# A nanobody at the thioredoxin domain of DsbD 2

The surface this nanobody covers joins a largely nonpolar helix, an exposed strand and a loop bearing a glutamate. It belongs to the thioredoxin domain of the thiol:disulfide interchange protein DsbD 2 from Pseudomonas aeruginosa.

Target sequence: LQVYAAANRGATPTASAHEAFLTVSQPAELDRQLAAAKAEGQWVLLDYYADWCVSCRIMEKQVFAKPDVLAALQGVRLLRLDVTADNAASRELLHRYQVPGPPSLIWIGPEGEERRARRLTGEVDAGGFLAHWQATRE

Starting nanobody: QWQLVESGGGLVQAGGSLRLSCTASGFTVSDYITGWYRQTAGNEREWVAFIYRSGLTFYADSVKGRFTISRDNAKNTVYLQMNSLKPEDTAVYYCAAIDREGGIRFHWGQGTPVTVSS

Here is the predicted structure of the unmutated complex.
Amino acid sequence: LQVYAAANRGATPTASAHEAFLTVSQPAELDRQLAAAKAEGQWVLLDYYADWCVSCRIMEKQVFAKPDVLAALQGVRLLRLDVTADNAASRELLHRYQVPGPPSLIWIGPEGEERRARRLTGEVDAGGFLAHWQATRE
Amino acid sequence: QWQLVESGGGLVQAGGSLRLSCTASGFTVSDYITGWYRQTAGNEREWVAFIYRSGLTFYADSVKGRFTISRDNAKNTVYLQMNSLKPEDTAVYYCAAIDREGGIRFHWGQGTPVTVSS
Repeated sequence: LQVYAAANRGATPTASAHEAFLTVSQPAELDRQLAAAKAEGQWVLLDYYADWCVSCRIMEKQVFAKPDVLAALQGVRLLRLDVTADNAASRELLHRYQVPGPPSLIWIGPEGEERRARRLTGEVDAGGFLAHWQATRE
Repeated sequence: QWQLVESGGGLVQAGGSLRLSCTASGFTVSDYITGWYRQTAGNEREWVAFIYRSGLTFYADSVKGRFTISRDNAKNTVYLQMNSLKPEDTAVYYCAAIDREGGIRFHWGQGTPVTVSS
């Protein structure tokens, strides 16, 4: 994770922005994103993330910063579910897919259904992630 | 409407240098992950070098130490300085910008051919 102090003029810097993932912290926004993905027949990768999650930050650098991983994910909607804050929104996001906490990677197929058997909760390197995605897409 | 226009390709002898340019319109290059891919006939495009919004750079192992990616925000341009060129660097070089709105989406230029003769 890269911290951009004062990246926007006049705004408090947000340390949690990821360059490839669209950050979602509100359940209503997740609903909109999932509906849009389903309408377009897109796979969705949900990344449960928190600023205090060391494994999340390791995976960011070792996997999701790699250009060959991003190329393999072309067409996939990458959503980071930011549960850093312990509030009602974060708890609802975790409850939605019955996830105990970060790190967790959840796949939603083009039909809008989770591929429950394909969750990834351990650390992998870029090669391992690519093999995992390849197997997941059928 | 996003456009990426590459220039600077050509024929060069092994050991030589070229500088590729990618000028963007319709978006600001420093707001996105941008970089270079290359493609030889009959093969998939392979990444070469990327520059992130933060300025962090990544290089493929095959070009590390010989190629340098940079950008000039005033000209909205990304550069690839290619030194110590080898015949295996022969390819069409494509500029790419990565959009994440509505999913990961690559925006490509039309490519600039580079030929390195032995």

Every structure and binding effect here is computed, not measured. Residues are numbered sequentially along each chain, not by an antibody scheme. Each mutant is made from, and compared with, the template: the best nanobody so far.

## 1. G102R

In the binder's CDR3 loop, G102 hydrogen-bonds through its backbone to target Q42. Predicted binding is stronger with arginine, and the mutant becomes the template. R102 keeps that bond and adds a salt bridge to target E40, the likely source of the gain.

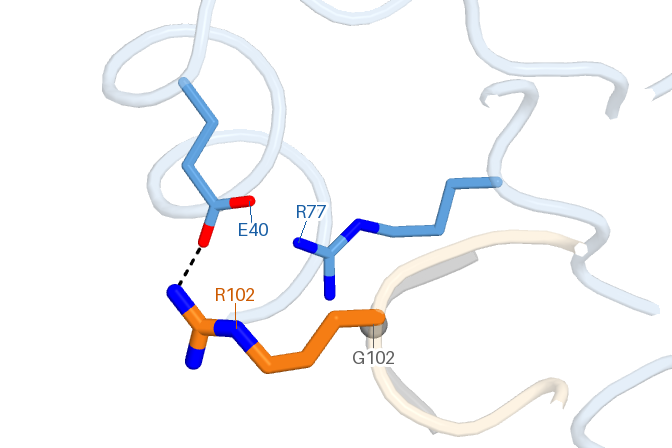
G102R, with the old side chain in gray, the new one in orange, and target E40 and R77 in blue. Dashes in these pictures mark polar contacts in a single prediction; the discussion ignores those that don't recur across predictions.

## 2. F50G

F50, in CDR2, rests against target P67. The calculation strongly disfavors glycine and finds no reliable binding geometry. Aromatic rings pair well with proline, and removing this one probably leaves a cavity.

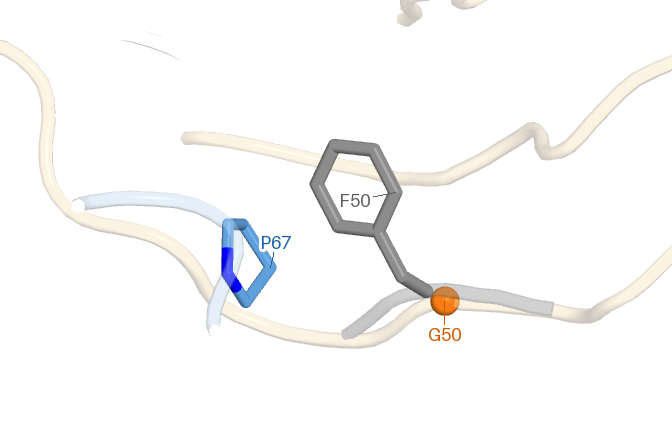
F50G beside target P67.

## 3. Y52R

Y52, also in CDR2, contacts target E19 and A65 and hydrogen-bonds to the A65 backbone. The mutant is about level by the score, so the template stands. Arginine preserves these contacts and forms salt bridges with target E19 and E60, while binder W47 loses target D68. The cost of desolvating the charges may cancel their attraction.

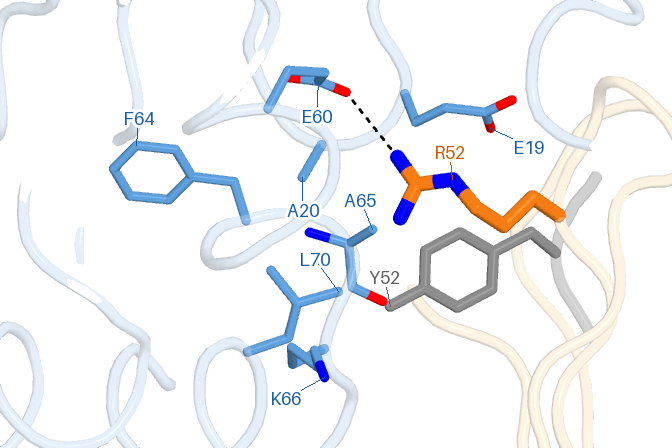
Y52R among target E19, E60 and A65.

## 4. E101W

E101, in CDR3, only grazes target L22 and R77. Tryptophan is computed to be unfavorable. It does settle against L22, so the contacts leave the loss unexplained.

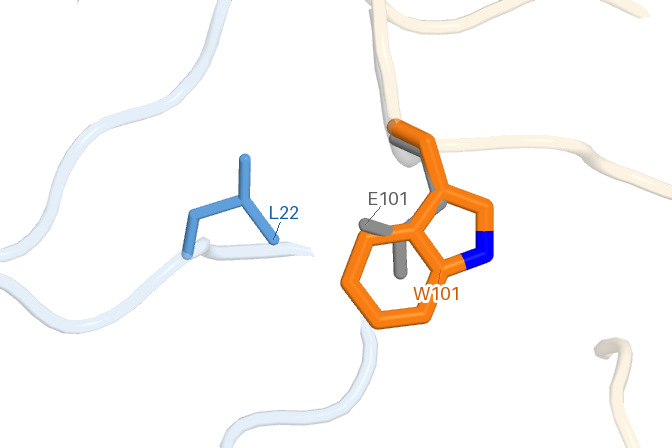
E101W beside target L22.

## 5. G103I

G103, in CDR3, lightly brushes target Q42, V76 and R77. By the model, the isoleucine mutant is far less likely to bind. It cannot be placed with confidence, perhaps because a side chain crowds the target strand.

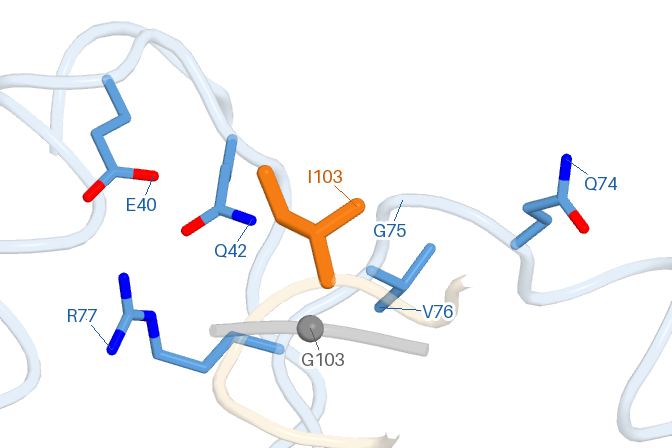
G103I laid onto the template's pose, near target Q42, V76 and R77.

## 6. I104N

I104, in CDR3, nestles among target L73, Q74 and L78, and its backbone pairs with those of G75 and V76. Predicted binding is weaker with asparagine. N104 still touches L78 and gains a bond to the L73 backbone, but the V76 pairing disappears, as do contacts from binder R100 to target E19 and F21. A polar amide probably suits this leucine-lined site poorly.

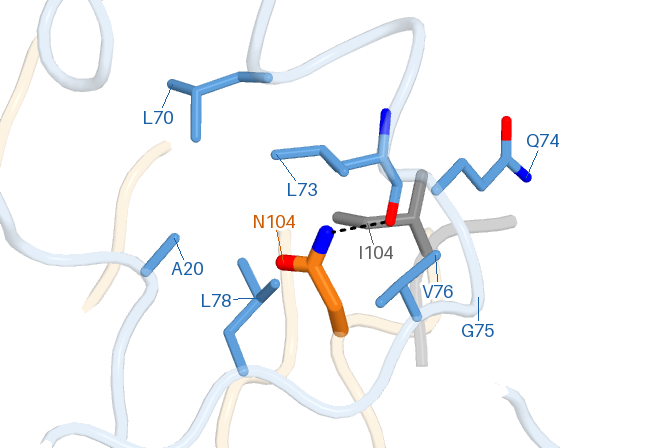
I104N among target L73, G75, V76 and L78.

## 7. G103E

Glutamate replaces the glycine that skims target Q42, V76 and R77. The mutant is far inferior by the score and yields no dependable complex. Any attraction to R77 apparently fails to make up for losing glycine.

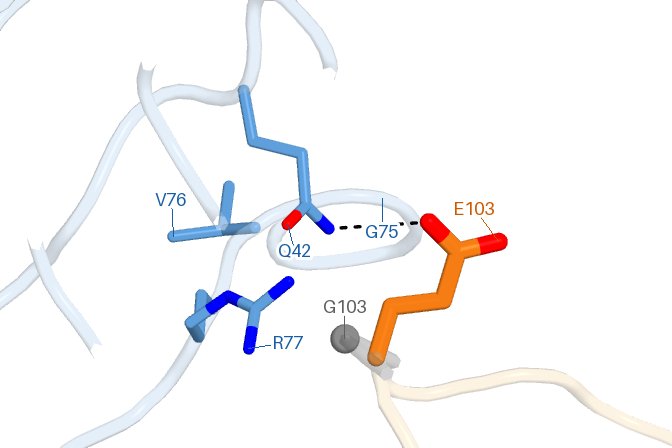
G103E near target Q42, V76 and R77.

## 8. R100I

In the template, R100 of CDR3 lies against target E19, A20 and L22 and bonds to the backbones of E19 and F21. Isoleucine is computed to be roughly neutral and is not retained. It keeps the A20 and L22 contacts, while binder R53 gains a salt bridge to target E19, which may offset the lost hydrogen bonds.

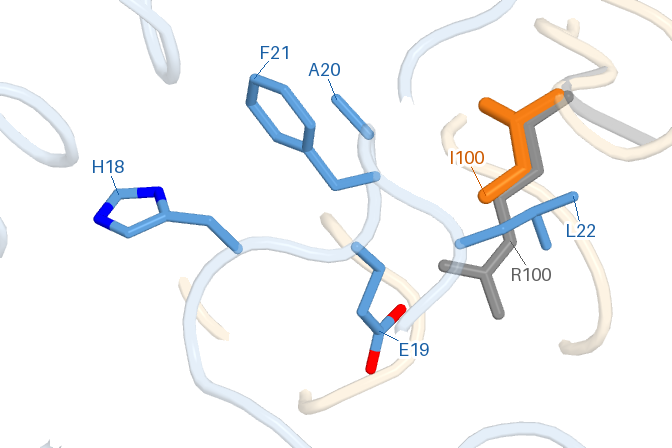
R100I along target residues H18 to L22.

## 9. F106S

F106, in CDR3, covers L70 and A71 of the target helix, and its backbone bonds to target Q74. Serine is strongly disfavored by the calculation. It adds a hydrogen bond to Q74, and binder R105 gains a salt bridge to target E40, but the lost nonpolar packing seems to matter more.

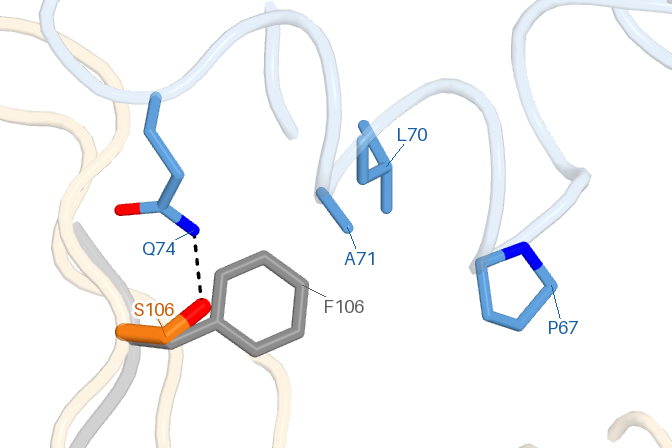
F106S facing target L70, A71 and Q74.

## 10. S54T and F106W

S54, in CDR2, hydrogen-bonds to target E19, while F106 meets target L70, A71 and Q74. Predicted binding is much weaker for the double mutant, and no trustworthy arrangement emerges. Tryptophan may be too bulky, although threonine could also be responsible.

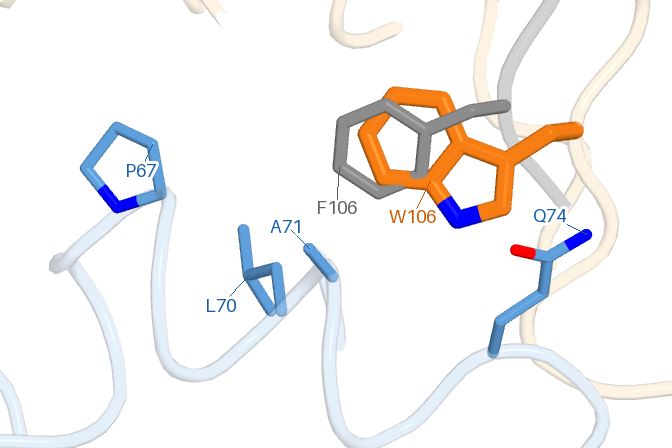
F106W facing target L70, A71 and Q74.

## 11. F106H

Histidine replaces the phenyl ring over target L70 and A71. This mutant is inferior by the score. H106 maintains both contacts and adds a hydrogen bond to target Q74. The loss is smaller than with serine, suggesting that a ring helps and a nonpolar one helps more.

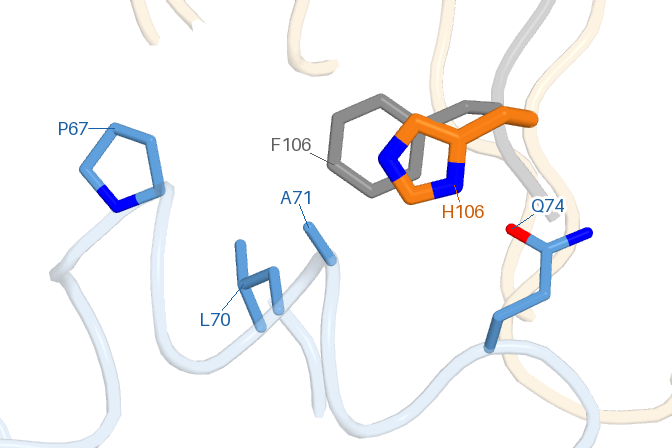
H106 and the original ring in F106H, near target L70, A71 and Q74.

## 12. F58M and G103N

F58, in CDR2, leans on target A65, and G103 scarcely reaches target Q42, V76 and R77. Together the substitutions are computed to be highly unfavorable, leaving the binding mode uncertain. Earlier mutants cast suspicion on G103N, but the effects are not separated.

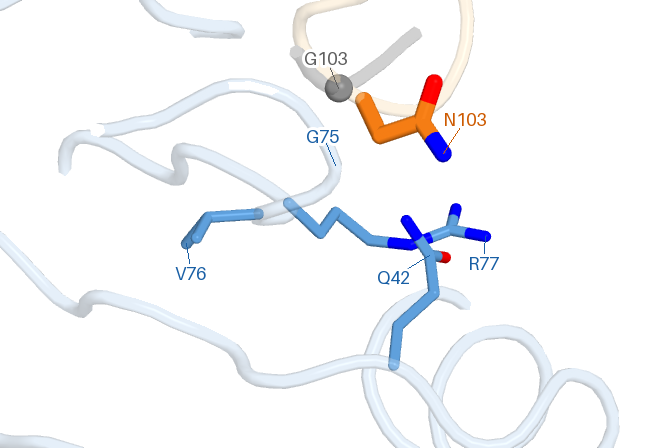
G103N near target Q42, V76 and R77.

## 13. R105N

R105, in CDR3, makes only glancing contact with target Q74. Predicted binding is essentially unchanged, and the template stays. Asparagine is just as peripheral, so this side chain probably contributes little.

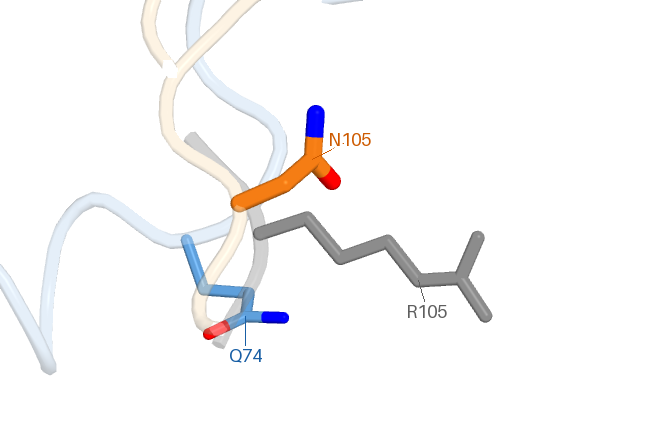
R105N beside target Q74.

## 14. F58I

Isoleucine replaces the CDR2 ring that touches target A65. The calculation strongly favors this mutant, which becomes the template. I58 sits against target P67 instead, and binder R53 gains a bond to the target H18 backbone. Binder W47 and R100 lose their packing against target D68 and E19 respectively, and binder F106 loses its bond to target Q74. The compact, branched side chain may seat the nanobody better around the proline.

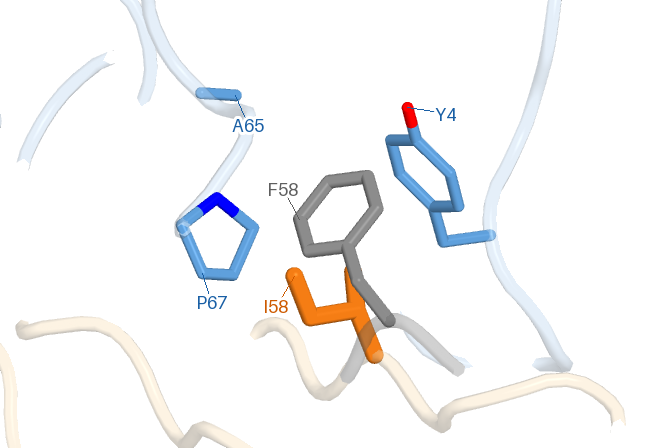
F58I near target Y4, A65 and P67.

## 15. G103L

Leucine takes the place of the glycine bordering target Q42, V76 and R77. By the model, binding becomes far less likely, with no convincing placement. Since nonpolar and acidic replacements fare alike, the position probably needs glycine's small size or backbone freedom.

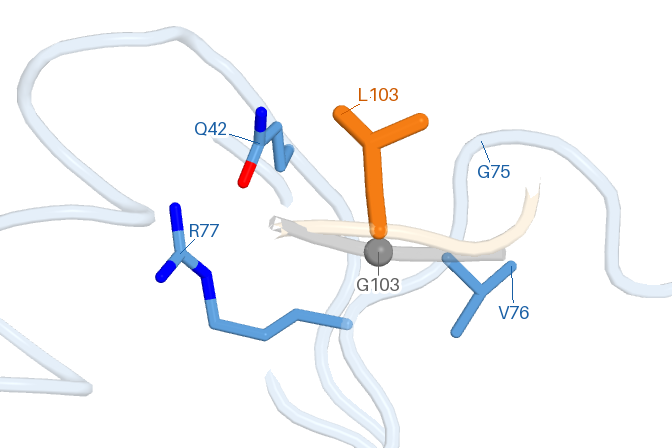
G103L near target Q42, V76 and R77.

## 16. Y52K and R102N

Y52 contacts target E19 and A65, while R102 engages target E40 and Q42. The pair is far inferior by the score and gives no well-defined complex. Asparagine cannot form the E40 salt bridge and lysine may replace the ring poorly, but their shares of the loss are unknown.

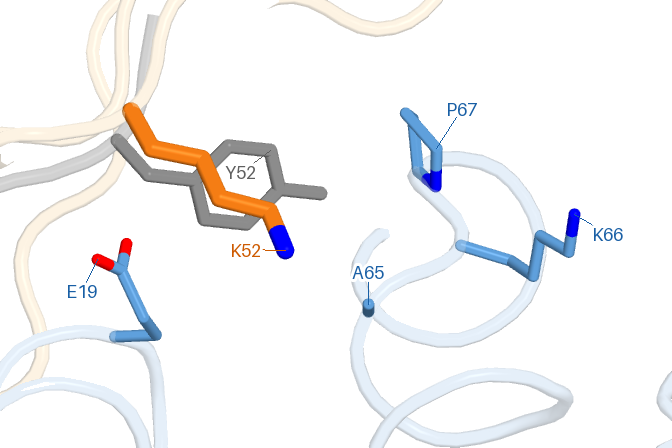
Y52K near target E19 and A65.

## 17. R100K and I104N

R100 now rests on target A20 and L22, and I104 lies along target L73 to V76 and L78. Predicted binding is much weaker. K100 keeps arginine's packing, while N104 bonds to the backbones of target L70 and L73 and cedes the V76 pairing to binder G103. Several other contacts vanish, including the salt bridge from binder R102 to target E40. I104N, unfavorable alone, is the likelier cause.

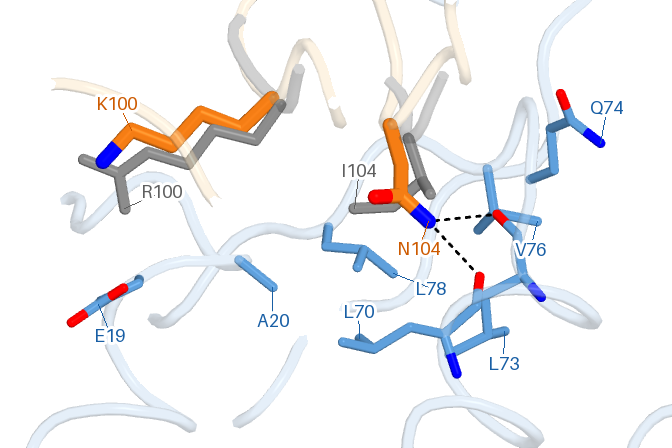
I104N and R100K near target A20, L70, L73, V76 and L78.

## 18. L56H and R100K

L56, in CDR2, has no persistent contact with the target, whereas R100 touches target A20 and L22. The double mutant is superior by the score, and both substitutions are kept. H56 likewise finds no steady partner, while K100 retains the packing and bonds to the backbones of target H18 and F21. Those bonds could explain the gain, though neither substitution is tested alone.

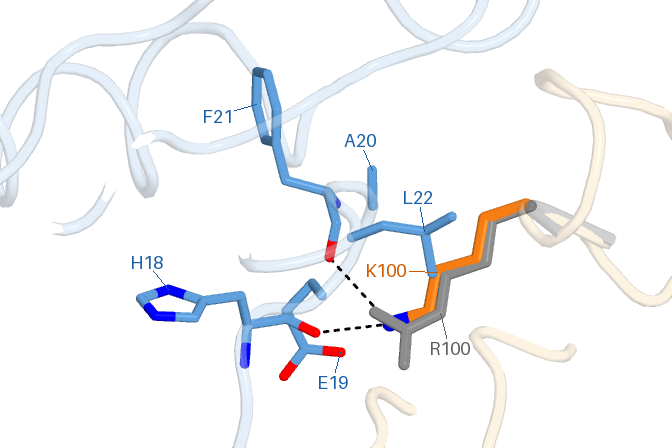
R100K along target residues H18 to L22.

## What the target wants from a binder

The best design carries L56H, F58I, R100K and G102R. Its predicted binding is far stronger than that of the starting nanobody, and its interface is modelled with confidence.

Final nanobody: QWQLVESGGGLVQAGGSLRLSCTASGFTVSDYITGWYRQTAGNEREWVAFIYRSGHTIYADSVKGRFTISRDNAKNTVYLQMNSLKPEDTAVYYCAAIDKERGIRFHWGQGTPVTVSS

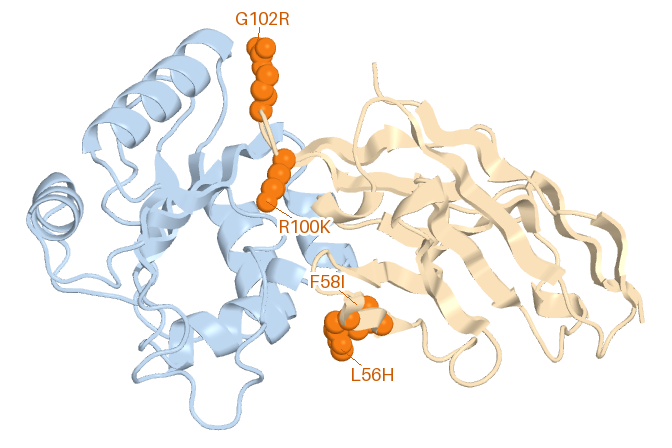
The final complex, with the target pale blue, the binder pale orange and side chains that differ from the start as orange spheres.

The predictions favor nonpolar cover along the target helix and adjoining strand: binder F50 and I58 at target P67, F106 over target L70 and A71, and I104 between target L73 and L78. The backbone of I104 pairs with the target strand, and its neighbor at 103 is best left as glycine.

Around this core, the calculation favors arginine at binder position 102, within reach of target E40. Binder Y52 and R53 meet target E19, and K100, favored together with H56, bonds to the backbone of the same target loop. Binder positions 52, 100 and 105 tolerate some change.

The predictions argue against removing the ring at binder position 50, putting tryptophan at 101, adding a side chain at 103, or making 104 or 106 polar. At those two nonpolar sites, new hydrogen bonds do not appear to repay the loss of hydrophobic contact.